User: The target is a Knr4/Smi1-like domain-containing protein from Marinagarivorans.

Target sequence: MHFQQLTELMSELGVAQSQDLVGVPLSEIKNMETFFGLRFPASYVHFLHRCGRSAGHLAGWAAIYFDDLKEIAEEFEFHKTMASSELLLPSGGLLIAHYNQSFDYMICDGASEPTIYRITFDDLGAHCERFANSHTDYLEAMIRKAATEKGKVEPFFIDECGNMIRDDLTSYAPAVD

Starting minibinder: KVLEAVLQILDQMEFNPKGNFSFIMSLYRILGRETRGNRKEGREFMRELFEKVKGVDSKEEFIEIVYEALKEFFEKN

The predicted pose of the binder on its target:
């Protein structure tokens, strides 16, 4: 799927219109590459240049934008500390998204369309999985998720098994049966 | 309002001194909603709270520590 098709999908599903898309200048992106000591994949540079500052409802409750990148890295280290995890990103790893106890990363190894991986921290430790086969597939999944979550209230708690607890605090009940 | 909801949850929850990571991190997320743009303050608070409740084996003591810490946090912010 070409990037133009992704922007058409965002408009069609009510996630973001063209005027909602705010990009990052290439010079700022290059400075961020220098800060991280990485060469960002071409698909990610394109995303940042077109949408990296803001894209309507695309993020939902997650941190995904250019201005979040340094904070995402700090959050990752904090979650590692709280979970007592020794997990290290692979060489070239770049964290690009954070929601709750989950972090998404790509490997900056020269590929233009990297695989996206997800690390989740819970009471059992840190868990890594392949989340999307390409950055383009990742973006499509994010758009479709944003469309389904538009107008919903964010869940309040995640229990020890990773189950989402309802976000209406007055109706919260950790009971099981 | 948020404090009352947290107390209601704490009163009903099954206390597990070894398995409270998910609960503690849920509190961190709630504080993030209340401290937008100041995540460092939330992280510092959570580190201090975690140290205060480390090794606590009484539900009543755990609830008291969490309640007093949250009360102070929300009064400042």

Expert: Every structure and binding outcome here comes from computation, not experiment.

User: Take threonine in place of Asn20 and tyrosine in place of Arg29 in binder helix 2, and isoleucine in place of Arg47 in helix 3. On the target, Asn20 grazes Asp123, Arg29 bonds to Asn100, Glu154 and nearby backbone, and Arg47 lies against Phe78.

Expert: The score is about level. Tyr29 hydrogen-bonds to target His79 and the Asn100 and Gln101 backbone, and Ile47 adds packing on Thr81 and Met82, perhaps offsetting the lost salt bridge.

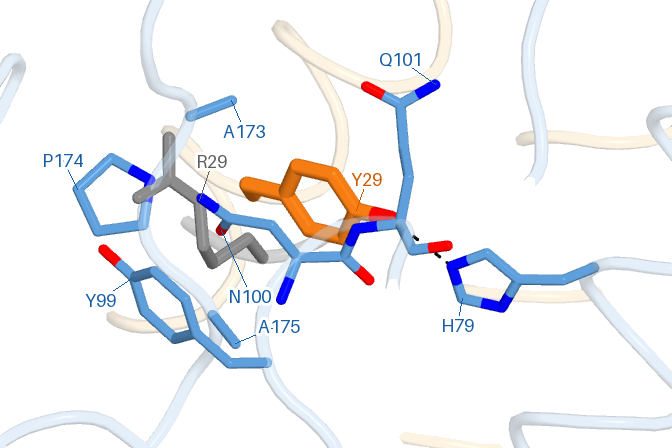
Tyrosine in place of Arg29 near His79, Asn100 and Gln101, with the old side chain gray, the new orange and target residues blue. Only one of the repeated predictions is pictured each time, with dashes for its possible hydrogen bonds; the text goes by what most predictions agree on, which may be fewer bonds.

User: What about leucine in place of Ile9 (helix 1), tyrosine in place of Phe21 (helix 2) and histidine in place of Arg43? These touch, respectively, the target's Phe157, a pocket including Met82 and Phe121, and the acidic Glu71, Glu74 and Glu75.

Expert: This variant is predicted to bind more weakly. Leu9 and Tyr21 preserve their packing, but the shorter, mostly neutral His43 forms no salt bridges, the likeliest cost.

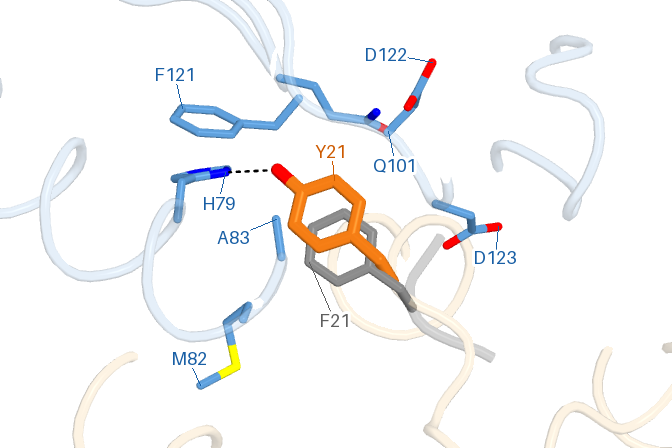
Tyrosine in place of Phe21 among His79, Met82 and Phe121.

User: Suppose Thr20 and Tyr21 come with proline in place of Phe50, which rests on target Met82 from helix 3.

Expert: The prediction hardly moves. Tyr21 adds a hydrogen bond to target His79, while Pro50 makes no lasting contact. Binder Ile24 reaches Met82 in a shifted pose, possibly compensating.

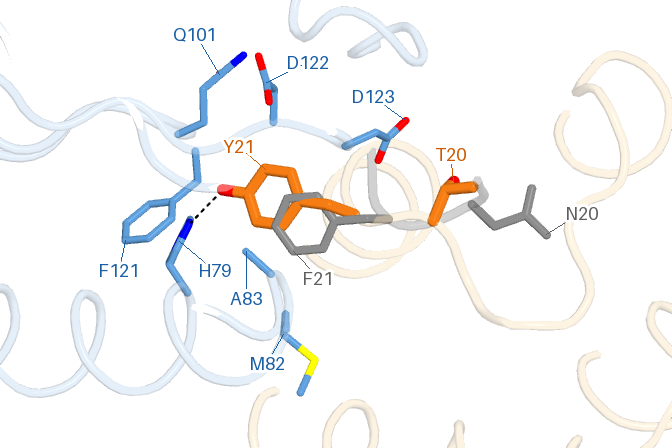
Tyrosine in place of Phe21 and threonine in place of Asn20, near Met82 and Asp123.

User: And Thr20 with glycine in place of Lys1, at the binder's tip, and lysine in place of Glu34, in helix 2? Neither Lys1 nor Glu34 holds the target.

Expert: It is superior by the score and becomes the template, the design that further mutations build on. The new residues add no contacts, though binder Asn16, Ser22 and Arg47 gain some with target Glu160, Asp123 and Met82. The cause is unclear.

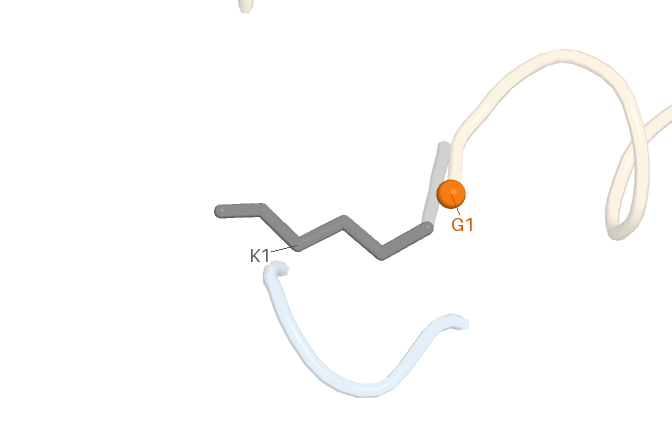
Glycine in place of Lys1, with no target residue close enough to draw.

User: Next come aspartate in place of Ser26 and lysine in place of Gly32, in helix 2, and valine in place of Gly37, in a loop. Only Ser26 touches the target, at Phe157.

Expert: Binding is predicted to be tighter, so all three enter the template. Lys32 forms a salt bridge with target Glu75, and binder Arg33 gains a hydrogen bond to Asn100. Positive charge plausibly suits that acidic patch, though no mutation is isolated.

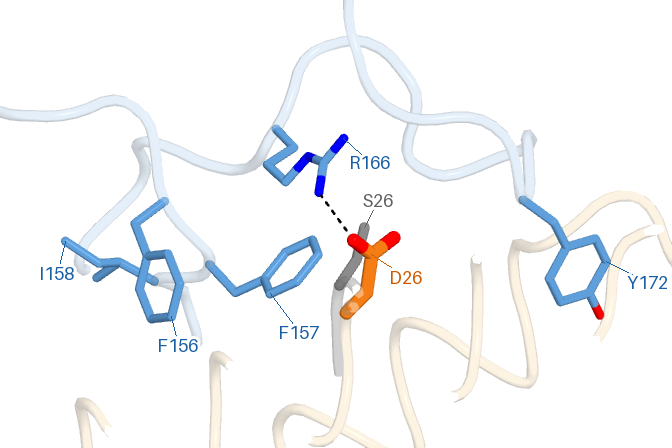
Aspartate in place of Ser26 beside Phe156, Phe157 and Ile158.

User: How about tyrosine in place of both Ser22 and Arg29, with methionine in place of Phe62? Ser22 in helix 2 bonds to target Asp123, Arg29 to Asn100, and Phe62 in helix 4 has no steady contact.

Expert: The score is essentially unchanged. Tyr22 spreads across the target's Asp122, Asp123 and Ile158 to Glu160, but binder Phe21 loses Phe121. Gains and losses seem to cancel.

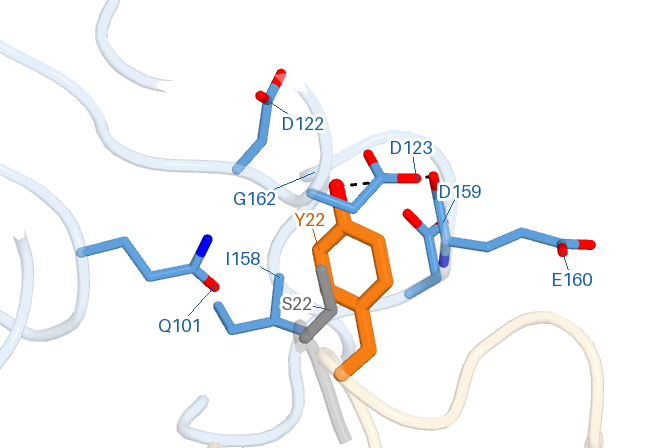
Tyrosine in place of Ser22 near Asp123, Ile158 and Glu160.

User: Consider methionine in place of Thr20, which brushes target Asp123, and histidine in place of both the pocket residue Phe21 and Arg29, the partner of target Asn100.

Expert: That is inferior by the score. His21 no longer packs on target Met82, Ala83 or Phe121, and His29 touches Asn100 without a hydrogen bond. A smaller, polar ring probably fills the pocket less well.

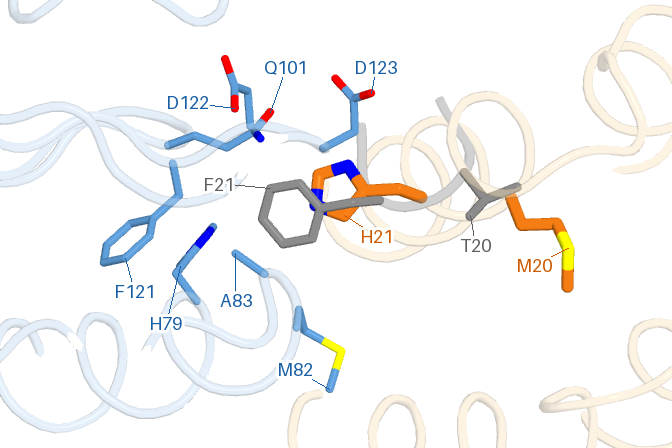
Histidine in place of Phe21 and methionine in place of Thr20, near Met82, Phe121 and Asp123.

User: Along helix 2, what of phenylalanine in place of Tyr28, threonine in place of Arg29 and asparagine in place of Lys32? Tyr28 and Lys32 bond to target Glu75, and Arg29 to Asn100.

Expert: Predicted binding is far weaker. Phe28 still packs on target Glu75 and Phe78 but lacks the hydroxyl, Thr29 touches only Phe156, and Asn32 loses contact. Removing those polar links together probably explains the drop.

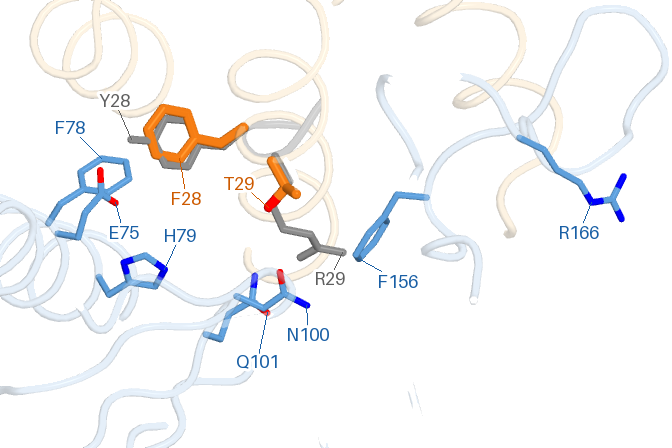
Threonine in place of Arg29 and phenylalanine in place of Tyr28, near Glu75, Phe78 and Asn100.

User: Take methionine in place of Gln12 (helix 1), tryptophan in place of Arg29 and histidine in place of Arg33. Gln12 has no steady partner; both arginines bond to target Asn100, and Arg33 also pairs with Glu154.

Expert: It comes out about even. His33 gives up those bonds, but Trp29 packs on the target's Trp61, Tyr99 and Asn100, so its broad ring may make up the difference.

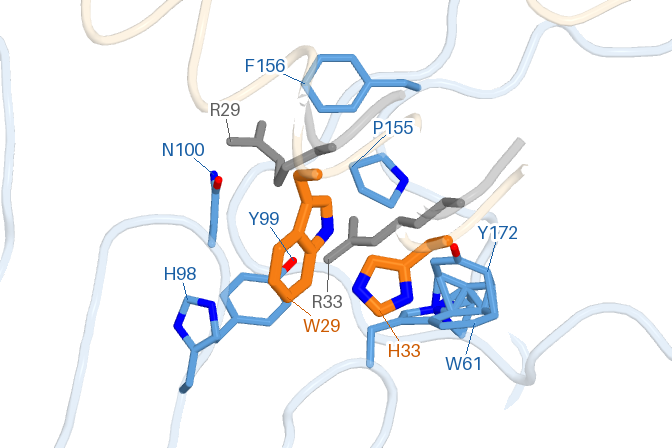
Tryptophan in place of Arg29 and histidine in place of Arg33, near Trp61, Tyr99 and Asn100.

User: What about glutamate in place of Asp26, leucine in place of Tyr28 and phenylalanine in place of Arg33? The old residues' target partners include Phe157, Glu75 and Glu154, respectively.

Expert: This variant is far inferior by the score, with no reliable binding pose to read contacts from. Leucine and phenylalanine cannot reproduce the polar bonds of Tyr28 and Arg33, which may be why.

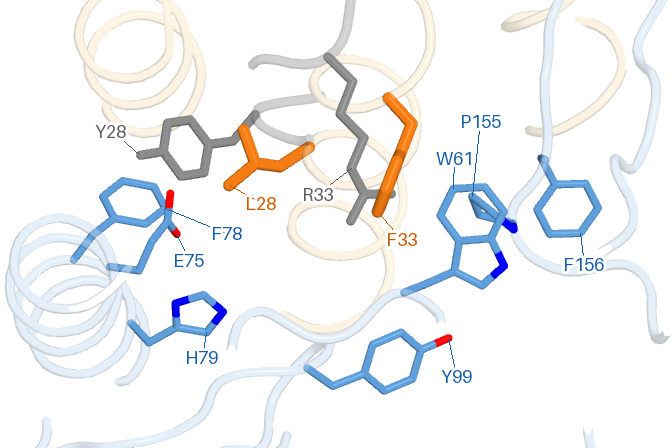
Phenylalanine in place of Arg33 and leucine in place of Tyr28, near Glu75, Phe78 and Phe156.

User: Suppose we have isoleucine in place of Gln8 (helix 1), alanine in place of Arg39 (helix 3) and isoleucine in place of Arg47. Gln8 makes no steady contact, Arg39 pairs with target Glu71 and Glu75, and Arg47 touches Met82.

Expert: Predicted binding stays much the same. Ala39 loses the salt bridges, while Ile47 covers target Phe78, Thr81 and Met82. Arg39 may be dispensable while binder Arg43 serves the same glutamates.

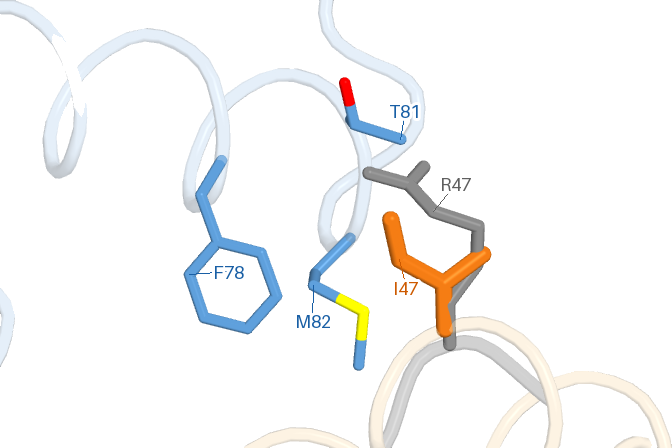
Isoleucine in place of Arg47 beside Phe78, Thr81 and Met82.

User: And Ile8 with leucine in place of Ile24, in helix 2, and lysine in place of Phe50? Ile24 only skims target Met82, while Phe50 packs against it.

Expert: This is predicted to bind more tightly and becomes the template. Leu24 and binder Met46 now pack on Met82, and Lys50 keeps that contact while hydrogen-bonding to target Ser84. These gains apparently outweigh the hydrogen bonds lost at Asp123. Ile8 only grazes target Ile158.

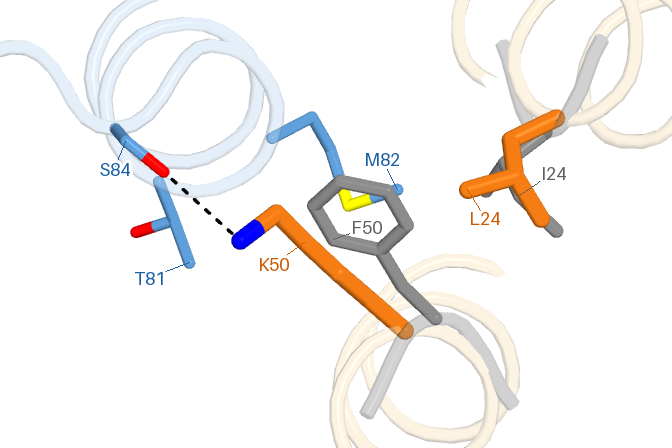
Lysine in place of Phe50 and leucine in place of Ile24, near Thr81, Met82 and Ser84.

User: Now take histidine in place of the pocket's Phe21, methionine in place of Asp26, currently without a steady partner, and phenylalanine in place of Arg43, which pairs with the target's glutamates.

Expert: The result is inferior by the score. Met26 reaches target Phe157, but His21 loses Phe121, and Phe43 lies against Glu74 and Glu75 without balancing their charge. Either loss could be responsible.

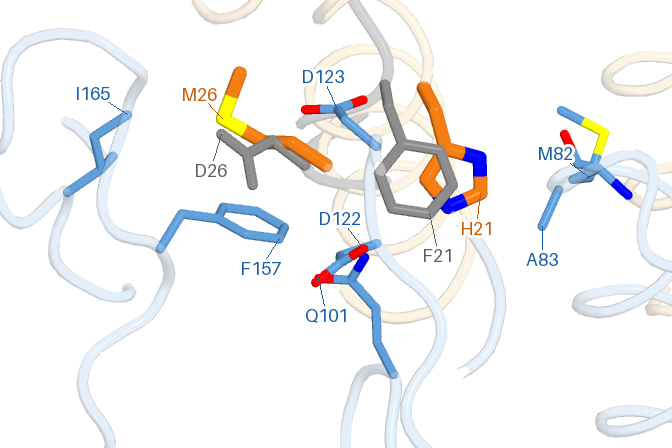
Histidine in place of Phe21 and methionine in place of Asp26, near Met82, Asp123 and Phe157.

User: What of asparagine in place of Gln12, tyrosine in place of Arg29 and alanine in place of Arg39? Gln12 is free, while Arg29 holds target Asn100 and Arg39 holds Glu71.

Expert: The score shows no real difference. Tyr29 again bonds to target His79 and the Asn100 and Gln101 backbone, apparently a fair substitute, and Ala39's lost salt bridge again seems affordable.

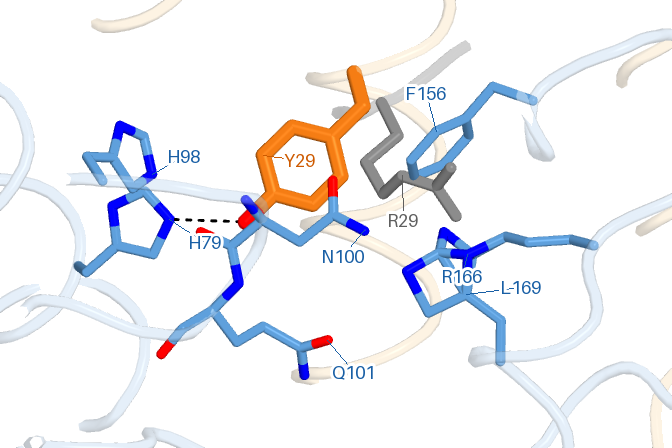
Tyrosine in place of Arg29 near His79, Asn100 and Gln101.

User: Consider tyrosine in place of Arg33 and asparagine in place of both Arg43 and Lys50. On the target, these hold Asn100 and Glu154, the glutamate cluster, and Met82 and Ser84, respectively.

Expert: Weaker binding is predicted. Tyr33 loses contact, Asn43 keeps only target Phe78, and Asn50 bonds to the Met82 backbone instead of Ser84. The missing salt bridges are the probable cause.

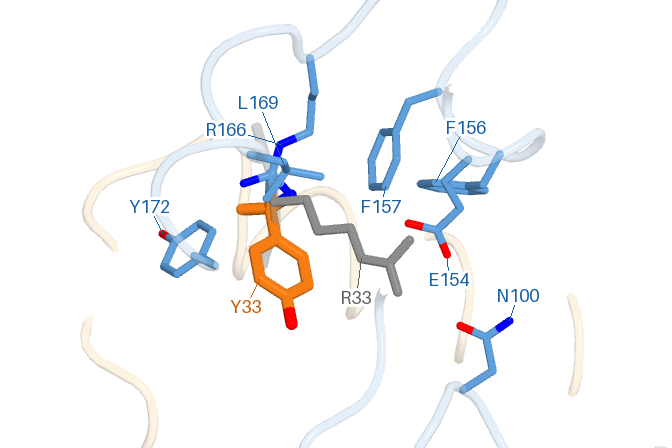
Tyrosine in place of Arg33 near Asn100, Glu154 and Phe156.

User: How about alanine in place of Pro17 and leucine in place of Met25, in helix 2, with lysine in place of Arg43? Pro17 brushes target Asp123, Met25 packs on Met82 and Gln101, and Arg43 spans the glutamates.

Expert: It is inferior by the score. Ala17 packs on target Asp123, Leu25 trades Met82 for His79, and Lys43 pairs only with Glu75. Charge alone may not suffice, since arginine's broad tip can bridge several acids.

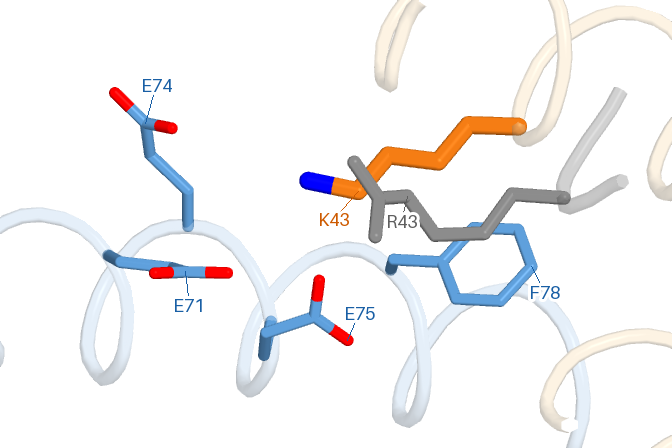
Lysine in place of Arg43 facing Glu71, Glu74, Glu75 and Phe78.

User: And valine in place of Phe21, arginine in place of Met46 and valine in place of Arg47? Phe21 fills the pocket, and the other two lie on target Phe78 from helix 3, with Met46 also on Met82.

Expert: Binding is predicted to be far weaker, and no dependable pose emerges. Valine probably leaves the pocket underfilled, while Arg46 would bring charge onto a hydrophobic patch.

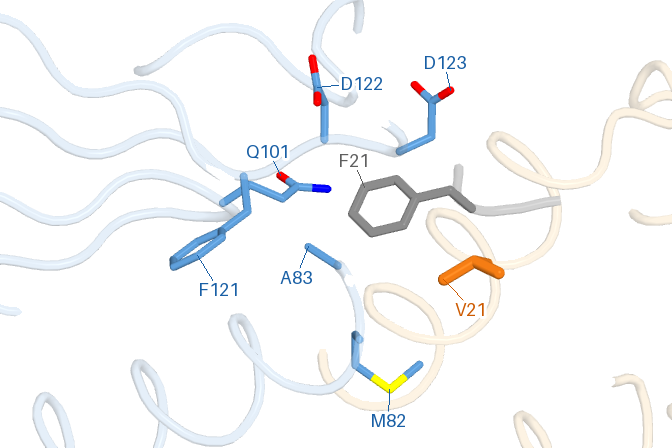
Valine in place of Phe21, laid onto the template's pose near Met82, Ala83 and Phe121.

User: Which design is best overall, and what does this target want?

Expert: The best is the template carrying Gly1, Ile8, Thr20, Leu24, Asp26, Lys32, Lys34, Val37 and Lys50. It is far superior to the start by the score, with a confidently modelled interface.

Its sequence: GVLEAVLIILDQMEFNPKGTFSFLMDLYRILKRKTRVNRKEGREFMRELKEKVKGVDSKEEFIEIVYEALKEFFEKN

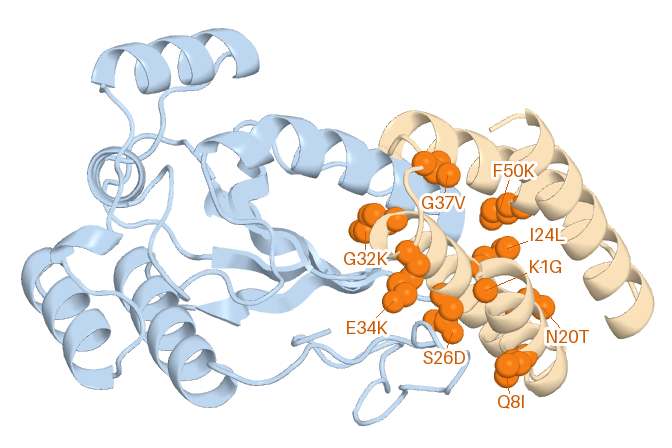
The whole final complex, with the target pale blue, the binder pale orange and side chains that differ from the start as orange spheres.

Mutations came in groups, so individual roles are inferred. The predictions favor a large aromatic at binder position 21, in the target's Met82, Ala83 and Phe121 pocket, and hydrophobic Leu24, Met25 and Met46 around Met82, with Lys50 reaching Ser84. They favor arginine at 43 against the target's Glu71, Glu74 and Glu75, and tyrosine at 28, bonding to Glu75 while packing on Phe78. Near target Asn100, binder position 29 accepts arginine, tyrosine or tryptophan, and Arg33 adds a salt bridge to Glu154. Binder positions 39 and 47 tolerate alanine and isoleucine, respectively.

The changes to avoid are those found only in variants predicted to bind more weakly: replacing the binder's Arg43 or Tyr28, shrinking 21 or 29 to histidine or smaller, and putting charge at 46.